Student: The target is a bacterial type II toxin-antitoxin system toxin of the RelE/ParE family.

Target sequence: MAYAISYAASAATTLRKLGQRTARRLREAIGKLARAPRPPGFIQLKGGAGEMRIWVGDHRVIYEILDGEPVIMVPRIGHRREVYR

Starting nanobody, numbered sequentially along the chain: QVQLQESGGGLVQPGGSLRLSCAASGSVSSIESVGWYRQPPGKQREWVATINRDGSTYYADSVKGRFAISRDNAKNTVYLQMNDLKPEDTAVYYCNAALRGDNSWGQGTQVTVSS

Here is the predicted structure of the unmutated complex.
């Protein structure tokens, strides 16, 4: 089953601020979550079955799997040094 | 740098069991989680199970209740106990160590479930 991808406003803003090449790479990697939401290198973040993380270059993507929708929600995208941007 | 070596694969009849091992060496303290993935013949690699550093475990729906992931920290080894094996479990099984900003694969071990 494929999930729809949804971005929170802050994550969408982060993508718009990045260079075209980096933003394209991020969108491509996030798009792949639709059919494979637990790709190599993913981490289930502390705090239960909620948020997960992948790395795309120097950026982390925080996401959640909402099985009942089905939707992958992306609340945050941040640079390596920061989680909450 | 983390190196992973899988072992324990083989040929087994339906309903049988196997235990896979994933031995880690190198910078093992940098591992945030270890996952098992499998690639069935002619299909894309798929996630099977994960164990986080804190010991929490997660499973794909297709293997829940049949597979169990565990870890022996003294040996830096993660295990996948596979019970009630079915022909659709036939695949090359790989372990993957998630690192900060990177990940590392083992070489894979073949599991064949055949009547």
């Amino acid at each position: 089953m494929a999930y729809a991808i949804s971005y929170a406003a802050s994550a969408a803003t982060t993508l718009r601020k990045l260079g075209q090449r980096t933003a394209r790479r991020l969108r491509e990697a996030i798009g792949k979550l639709a059919r494979a939401p637990r790709p190599p290198g993913f981490i289930q973040l502390k705090g239960g079955a909620g948020e997960m993380r992948i790395w795309v270059g120097d950026h982390r993507v925080i996401y959640e799997i909402l099985d009942g929708e089905p939707v992958i929600m992306v609340p945050r995208i941040g640079h390596r040094r920061e989680v909450y941007r | 740098q983390v190196q992973l070596q899988e072992s324990g694969g083989g040929l087994v009849q339906p309903g049988g069991s196997l235990r896979l091992s994933c031995a880690a060496s190198g910078s093992v303290s940098s591992i945030e989680s270890v996952g098992w993935y499998r690639q069935p013949p002619g299909k894309q690699r798929e996630w099977v199970a994960t164990i986080n550093r804190d010991g929490s475990t997660y499973y794909a729906d297709s293997v829940k209740g049949r597979f169990a992931i565990s870890r022996d920290n003294a040996k830096n080894t993660v295990y996948l106990q596979m019970n009630d094996l079915k022909p659709e479990d036939t695949a090359v099984y790989y372990c993957n160590a998630a690192l900060r900003g990177d990940n590392s694969w083992g070489q894979g071990t073949q599991v064949t479930v055949s009547s």

Every structure here, and every gain, loss or tie in binding, is computed rather than measured.

The first round puts leucine in place of the binder's Asn103, in CDR3. Does this variant hold the target more tightly?

Tutor: Seemingly not; its predicted grip loosens. Asn103 rests against the target's Pro40 and Gly41, while leucine reaches only Pro40. Losing touch with Gly41 may be the cost. We keep the starting design.

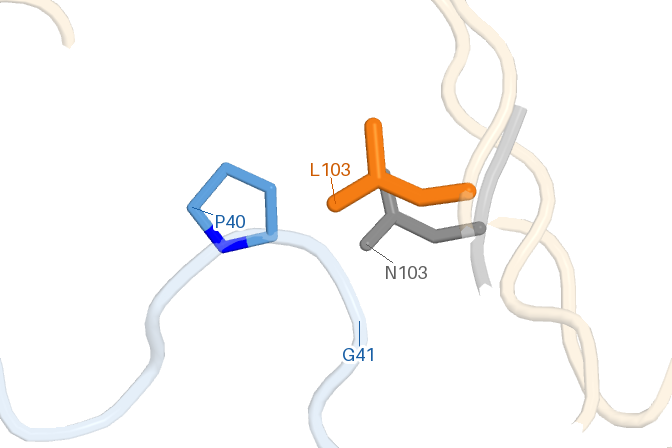
Leucine in place of Asn103 beside Pro40 and Gly41, with the old side chain gray, the new one orange and target residues blue. Only one of the repeated predictions is pictured each time, with dashes for its possible hydrogen bonds; the text goes by what most predictions agree on, which may be fewer bonds.

Student: Would you expect glutamate in place of Arg100, also in CDR3, to loosen the binder's hold?

Tutor: No, the predicted hold tightens. Arg100 hydrogen-bonds to the backbone of the target's Arg80, but brings its positive charge close to both Arg60 and Arg80. Glutamate gives up that bond and still lies against the target's Trp55, so relief from repulsion probably explains the gain. This becomes the best design so far.

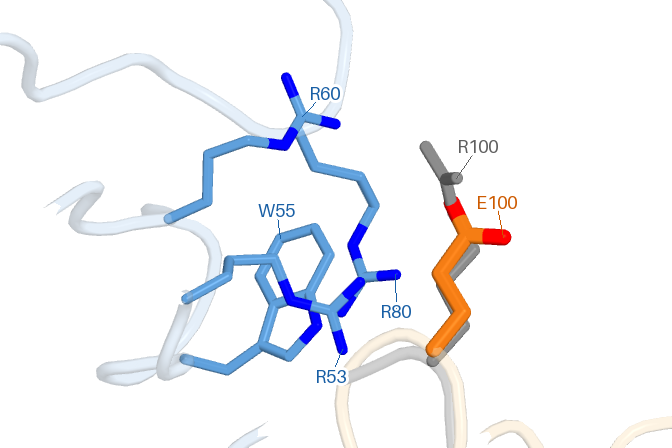
Glutamate in place of Arg100, with the target's Arg53, Trp55, Arg60 and Arg80.

Student: How does predicted affinity change with arginine in place of Asn52, in CDR2?

Tutor: It falls. Arginine keeps asparagine's hydrogen bond to the backbone of the target's Gln44 and adds contact with Gln44 and Lys46. However, the binder's Ser33 loses its bond to the target's Phe42 backbone, and a positive charge near Lys46 may be unwelcome. Asn52 stays.

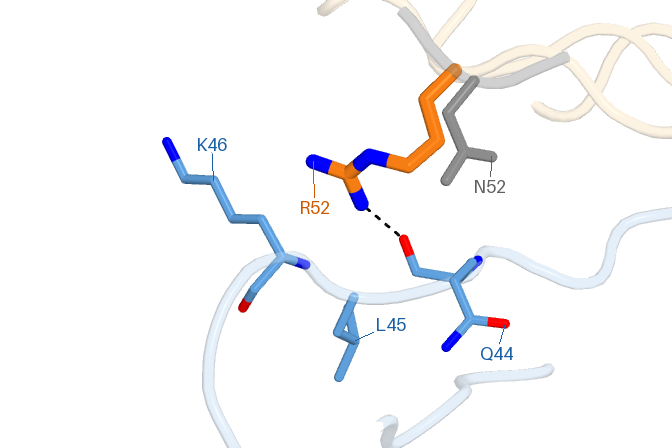
Arginine in place of Asn52, near the target's Gln44, Leu45 and Lys46.

Student: With glutamine in place of Thr50, in CDR2, would binding be weaker or stronger than for the best design so far?

Tutor: Stronger, the predictions suggest. Threonine only leans on the target's Phe42. The longer glutamine does that too, and its amide can reach the backbone of Phe42 and Gln44, where it forms hydrogen bonds. These seem to outweigh losses elsewhere, including bonds from the binder's Ser33 and Tyr37 to the target's backbone. Gln50 is carried forward.

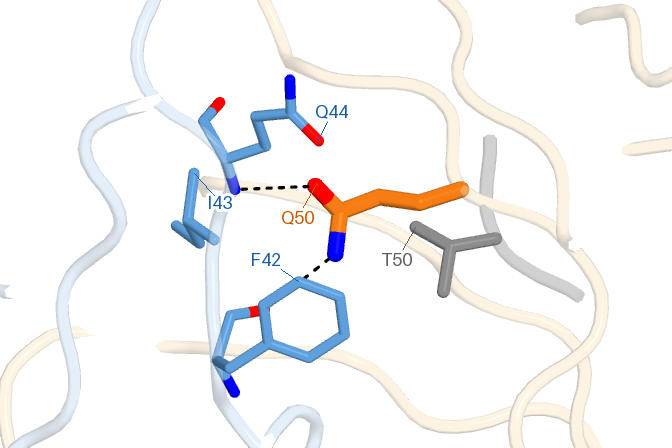
Glutamine in place of Thr50, beside the target's Phe42, Ile43 and Gln44.

Student: Do leucine in place of Ser33, tryptophan in place of Tyr58 and tyrosine in place of Asn103 together bring stronger binding?

Tutor: No, predicted binding weakens sharply. The original residues, one from each CDR, touch the target's Ile43, Gln44 and Pro40–Gly41 respectively. All the replacements are bulkier, so crowding is possible, but no reliable complex emerges to show which matters. None is kept.

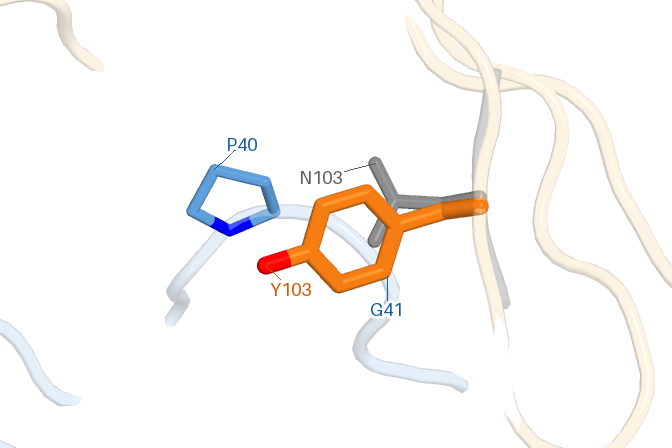
Tyrosine in place of Asn103, with the target's Pro40 and Gly41.

Student: Take valine in place of Ser33, glutamate in place of Asp54 and aspartate in place of Tyr58. Is that set beneficial, detrimental or neutral?

Tutor: Strongly detrimental, as modelled, so it is dropped. The edits remove the small serine beside the target's Ile43 and the aromatic ring against Gln44, and lengthen a CDR2 residue that only grazes Lys46. The variant's placement is too uncertain to read new contacts.

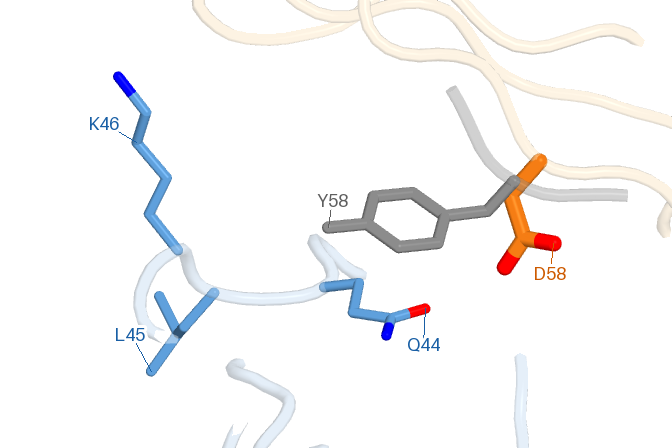
Aspartate in place of Tyr58, near the target's Gln44, Leu45 and Lys46.

Student: Does the binder hold on more tightly with glutamate in place of Tyr58, serine in place of Gly101 and aspartate in place of Asn103?

Tutor: Seemingly not; the computed grip is far looser, and we discard the set. Acidic groups replace the residues against the target's Gln44 and Pro40–Gly41, and a side chain appears in CDR3 where glycine skims Trp55, Gly57 and Arg80. Without a trustworthy arrangement, the contacts cannot explain the loss.

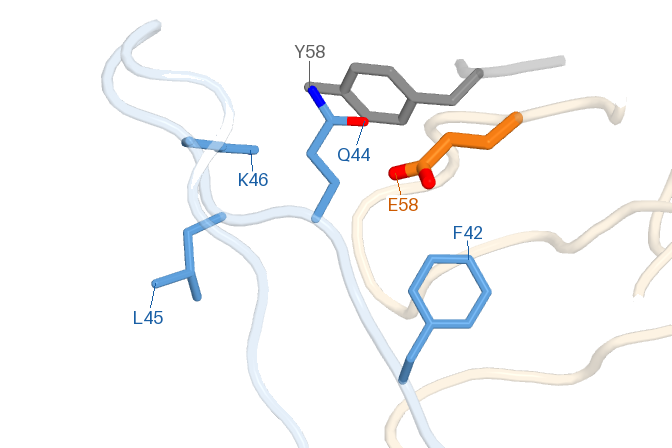
Glutamate in place of Tyr58, with the target's Phe42, Gln44, Leu45 and Lys46.

Student: Would you expect valine in place of Asn52, threonine in place of Ser56 and aspartate in place of Gly101 to loosen the hold?

Tutor: Yes, the predicted hold loosens greatly. Asp101 gains a salt bridge with the target's Arg80, but valine has no amide and loses the bond to the Gln44 backbone. Position 56, in CDR2, also loses its faint touch on Lys46. The missing bond is a plausible cause, though it is not isolated. The best design so far stands.

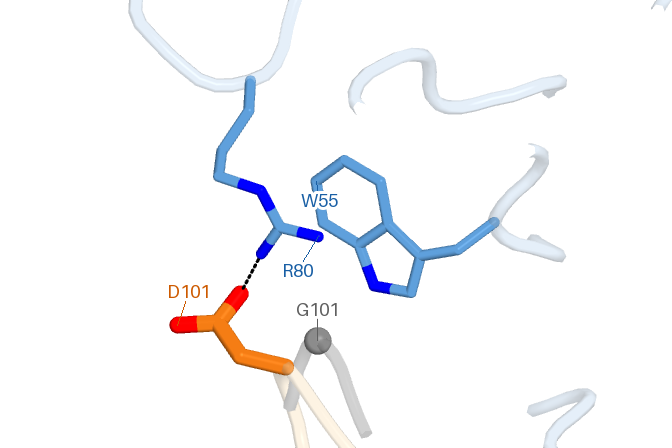
Aspartate in place of Gly101 near the target's Trp55 and Arg80, with the old binder laid onto the new pose.

Student: What happens to predicted affinity with arginine in place of Gly101, leucine in place of Asp102 and tyrosine in place of Asn103?

Tutor: It rises. Where glycine hardly reached the target, arginine lies along Trp55, Gly57, Asp58 and Arg80 and forms a salt bridge with Asp58, which may offset the like charge of Arg80. Tyrosine covers Pro40 and Gly41 as asparagine did, and the binder's Asn96 regains contact with Pro40. Neither residue at 102 makes lasting contact. The credit belongs to the set, and all three edits join the best design so far.

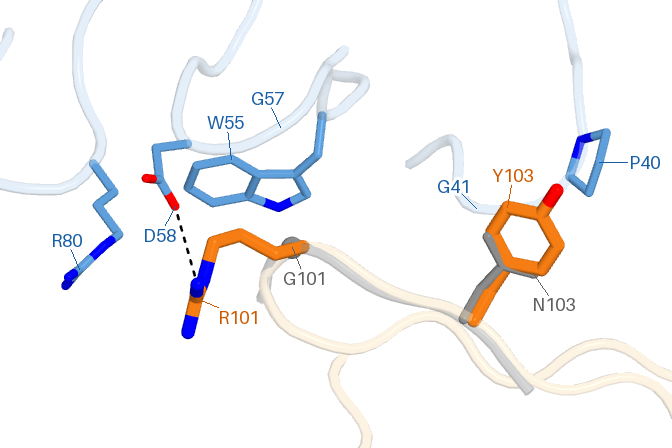
Arginine in place of Gly101 and tyrosine in place of Asn103, with the target's Pro40, Gly41, Trp55, Gly57, Asp58 and Arg80.

Student: Would arginine in place of Asp54 make binding weaker or stronger?

Tutor: Much weaker, by prediction. Both residues merely brush the target's Lys46, so the contacts don't explain it. Turning a negative charge positive near a lysine could be unfavorable even at a distance. Asp54 remains.

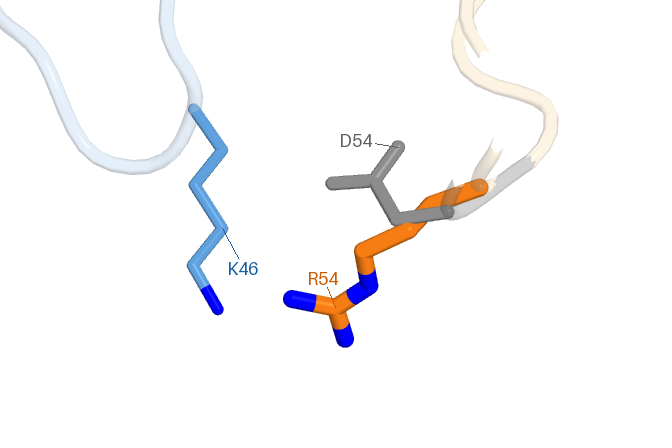
Arginine in place of Asp54, near the target's Lys46.

Student: Does stronger binding come from threonine in place of Gln50, aspartate in place of Arg101 and valine in place of Tyr103?

Tutor: No, modelled binding weakens a great deal. Threonine loses the bonds to the target's Phe42 and Gln44 backbone, and valine loses Gly41. Aspartate pairs with Arg80 but gives up Gly57 and Asp58. Any of these could contribute, and the binder's Glu100 gaining backbone bonds to Arg53 and Trp55 evidently does not compensate. We keep none of the edits.

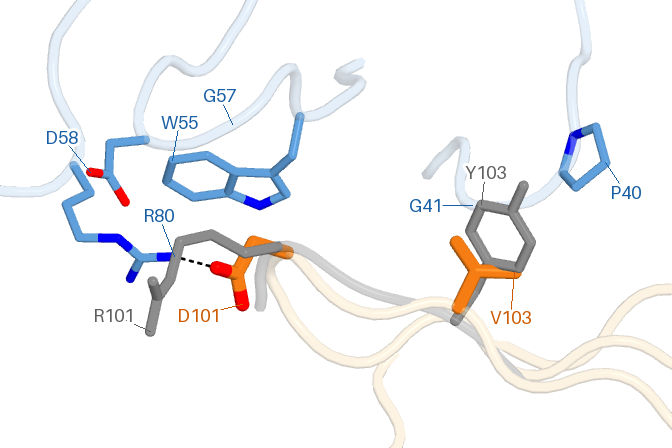
Aspartate in place of Arg101 and valine in place of Tyr103, with the target's Pro40, Gly41, Trp55, Gly57, Asp58 and Arg80.

Student: Which label fits methionine in place of Gln50: beneficial, detrimental or neutral?

Tutor: Detrimental, with a large predicted loss. Methionine is similar in size and, like glutamine here, touches the target's Phe42 and Ile43, but the backbone hydrogen bonds vanish. The binder's Glu32 and Ser33 also slip off Ile43. Taken with threonine, this suggests the site needs a polar group as well as reach. Gln50 stays.

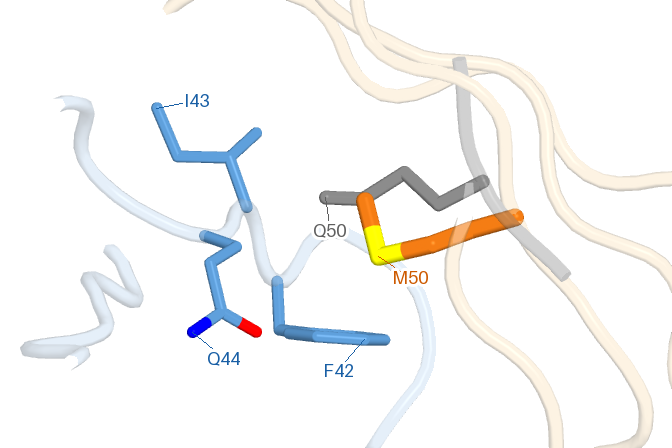
Methionine in place of Gln50, beside the target's Phe42, Ile43 and Gln44.

Student: Does lysine in place of Asn96, in CDR3, give a tighter grip?

Tutor: Seemingly not; the predicted grip is much looser. Asn96 nestles against the target's Pro40 and hydrogen-bonds to the Gly41 backbone. A long, charged lysine may not fit there, although the variant yields no dependable complex to check. We retain Asn96.

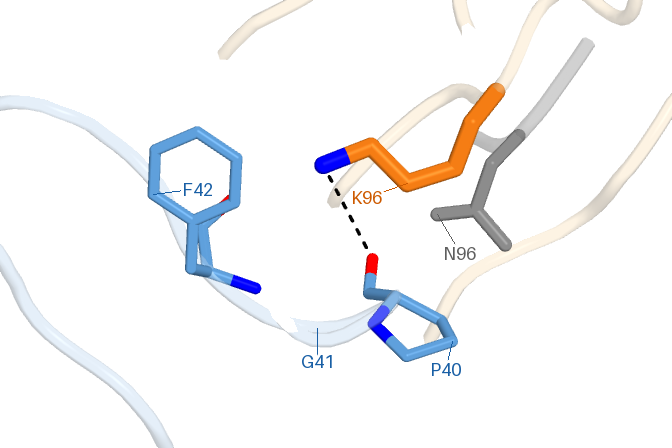
Lysine in place of Asn96, with the target's Pro40, Gly41 and Phe42.

Student: Would you expect aspartate in place of Tyr58, on its own, to loosen the hold?

Tutor: Yes, the computed hold loosens considerably. Aspartate forms a salt bridge with the target's Arg38 but abandons tyrosine's contact with Gln44. The binder's Trp47 leaves Phe42, and Glu100 takes over from Glu32 as the partner of the target's Arg53. The tyrosine ring may help seat the whole interface, which fits the losses in the earlier sets that replaced it. Tyr58 stays.

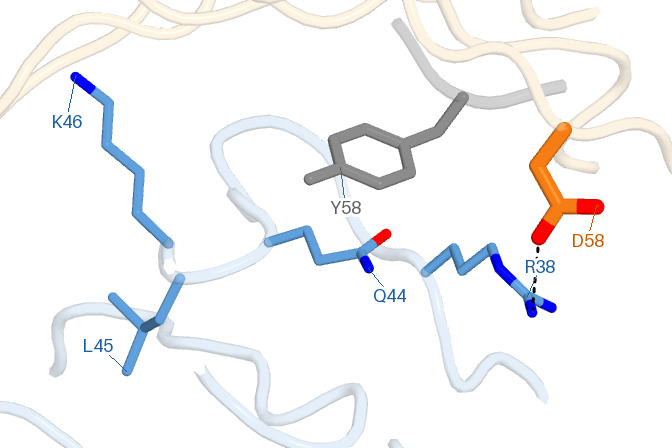
Aspartate in place of Tyr58, with the target's Arg38, Gln44, Leu45 and Lys46.

Student: Describe the change in predicted affinity with glutamine in place of Tyr103.

Tutor: It falls. Glutamine still touches the target's Pro40 and Gly41 and adds a bond to the Pro40 backbone. But the binder's Asn96 loses its contacts with both, and Ala98 leaves Ile43. Position 103 seems to matter partly through how its neighbors settle. Tyrosine is kept.

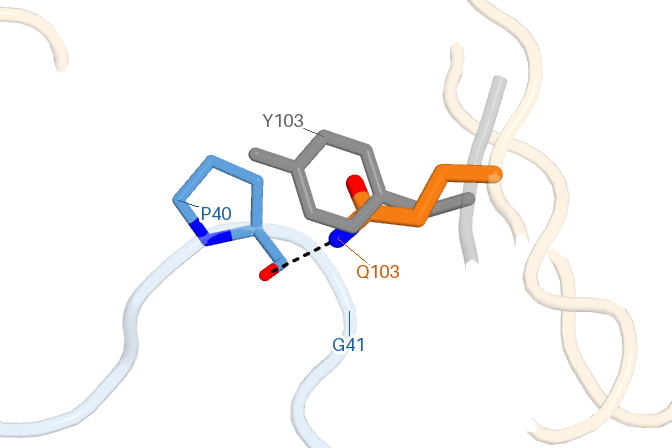
Glutamine in place of Tyr103, beside the target's Pro40 and Gly41.

Student: With isoleucine in place of Gln50, serine in place of Asn96 and aspartate in place of Arg101, would binding be weaker or stronger?

Tutor: Far weaker, the predictions say. The set removes the amides that bond to the target's Gly41, Phe42 and Gln44, and reverses the charge facing Asp58. No credible binding arrangement appears, so the edits' effects cannot be separated, and all are dropped.

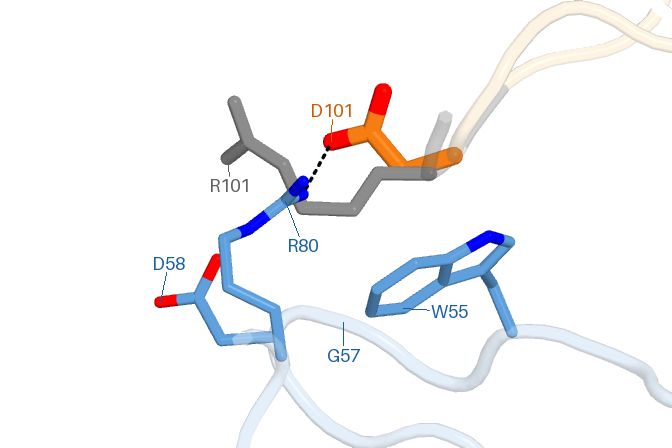
Aspartate in place of Arg101, with the target's Trp55, Gly57, Asp58 and Arg80.

Student: Which design comes out best overall?

Tutor: The one from round nine, carrying Gln50, Glu100, Arg101, Leu102 and Tyr103. Its interface is confidently modelled, and it is predicted to bind far better than the start.

Final sequence: QVQLQESGGGLVQPGGSLRLSCAASGSVSSIESVGWYRQPPGKQREWVAQINRDGSTYYADSVKGRFAISRDNAKNTVYLQMNDLKPEDTAVYYCNAALERLYSWGQGTQVTVSS

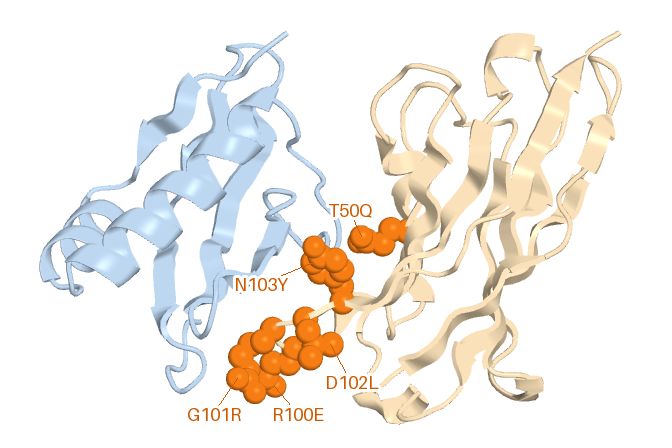
The whole final complex, with the target pale blue, the binder pale orange and the side chains that differ from the start as orange spheres.

Student: What does this target want from a binder?

Tutor: The predictions favor a close fit along the target's loop from Arg38 to Gln44. Its exposed backbone suits amide side chains: the binder's Gln50 for Phe42 and Gln44, Asn52 for Gln44, and Asn96 for Gly41. Aromatic rings at binder positions 58 and 103 cover Gln44 and Pro40–Gly41. The framework's Tyr37, Trp47 and Trp105 also line this loop, and Glu32 pairs with the target's Arg53, though none of those four was varied.

Near the target's Trp55, the predictions favor glutamate over arginine at binder position 100. The best design also reaches Asp58 with arginine at 101, an edit seen only in combination.

They disfavor arginine at 52 or 54, near the target's Lys46, as well as lysine at 96 and methionine at 50. They also warn against trading the loop contacts for a salt bridge: variants that newly pair with Arg38 or Arg80 while losing those contacts are all predicted to bind much more weakly.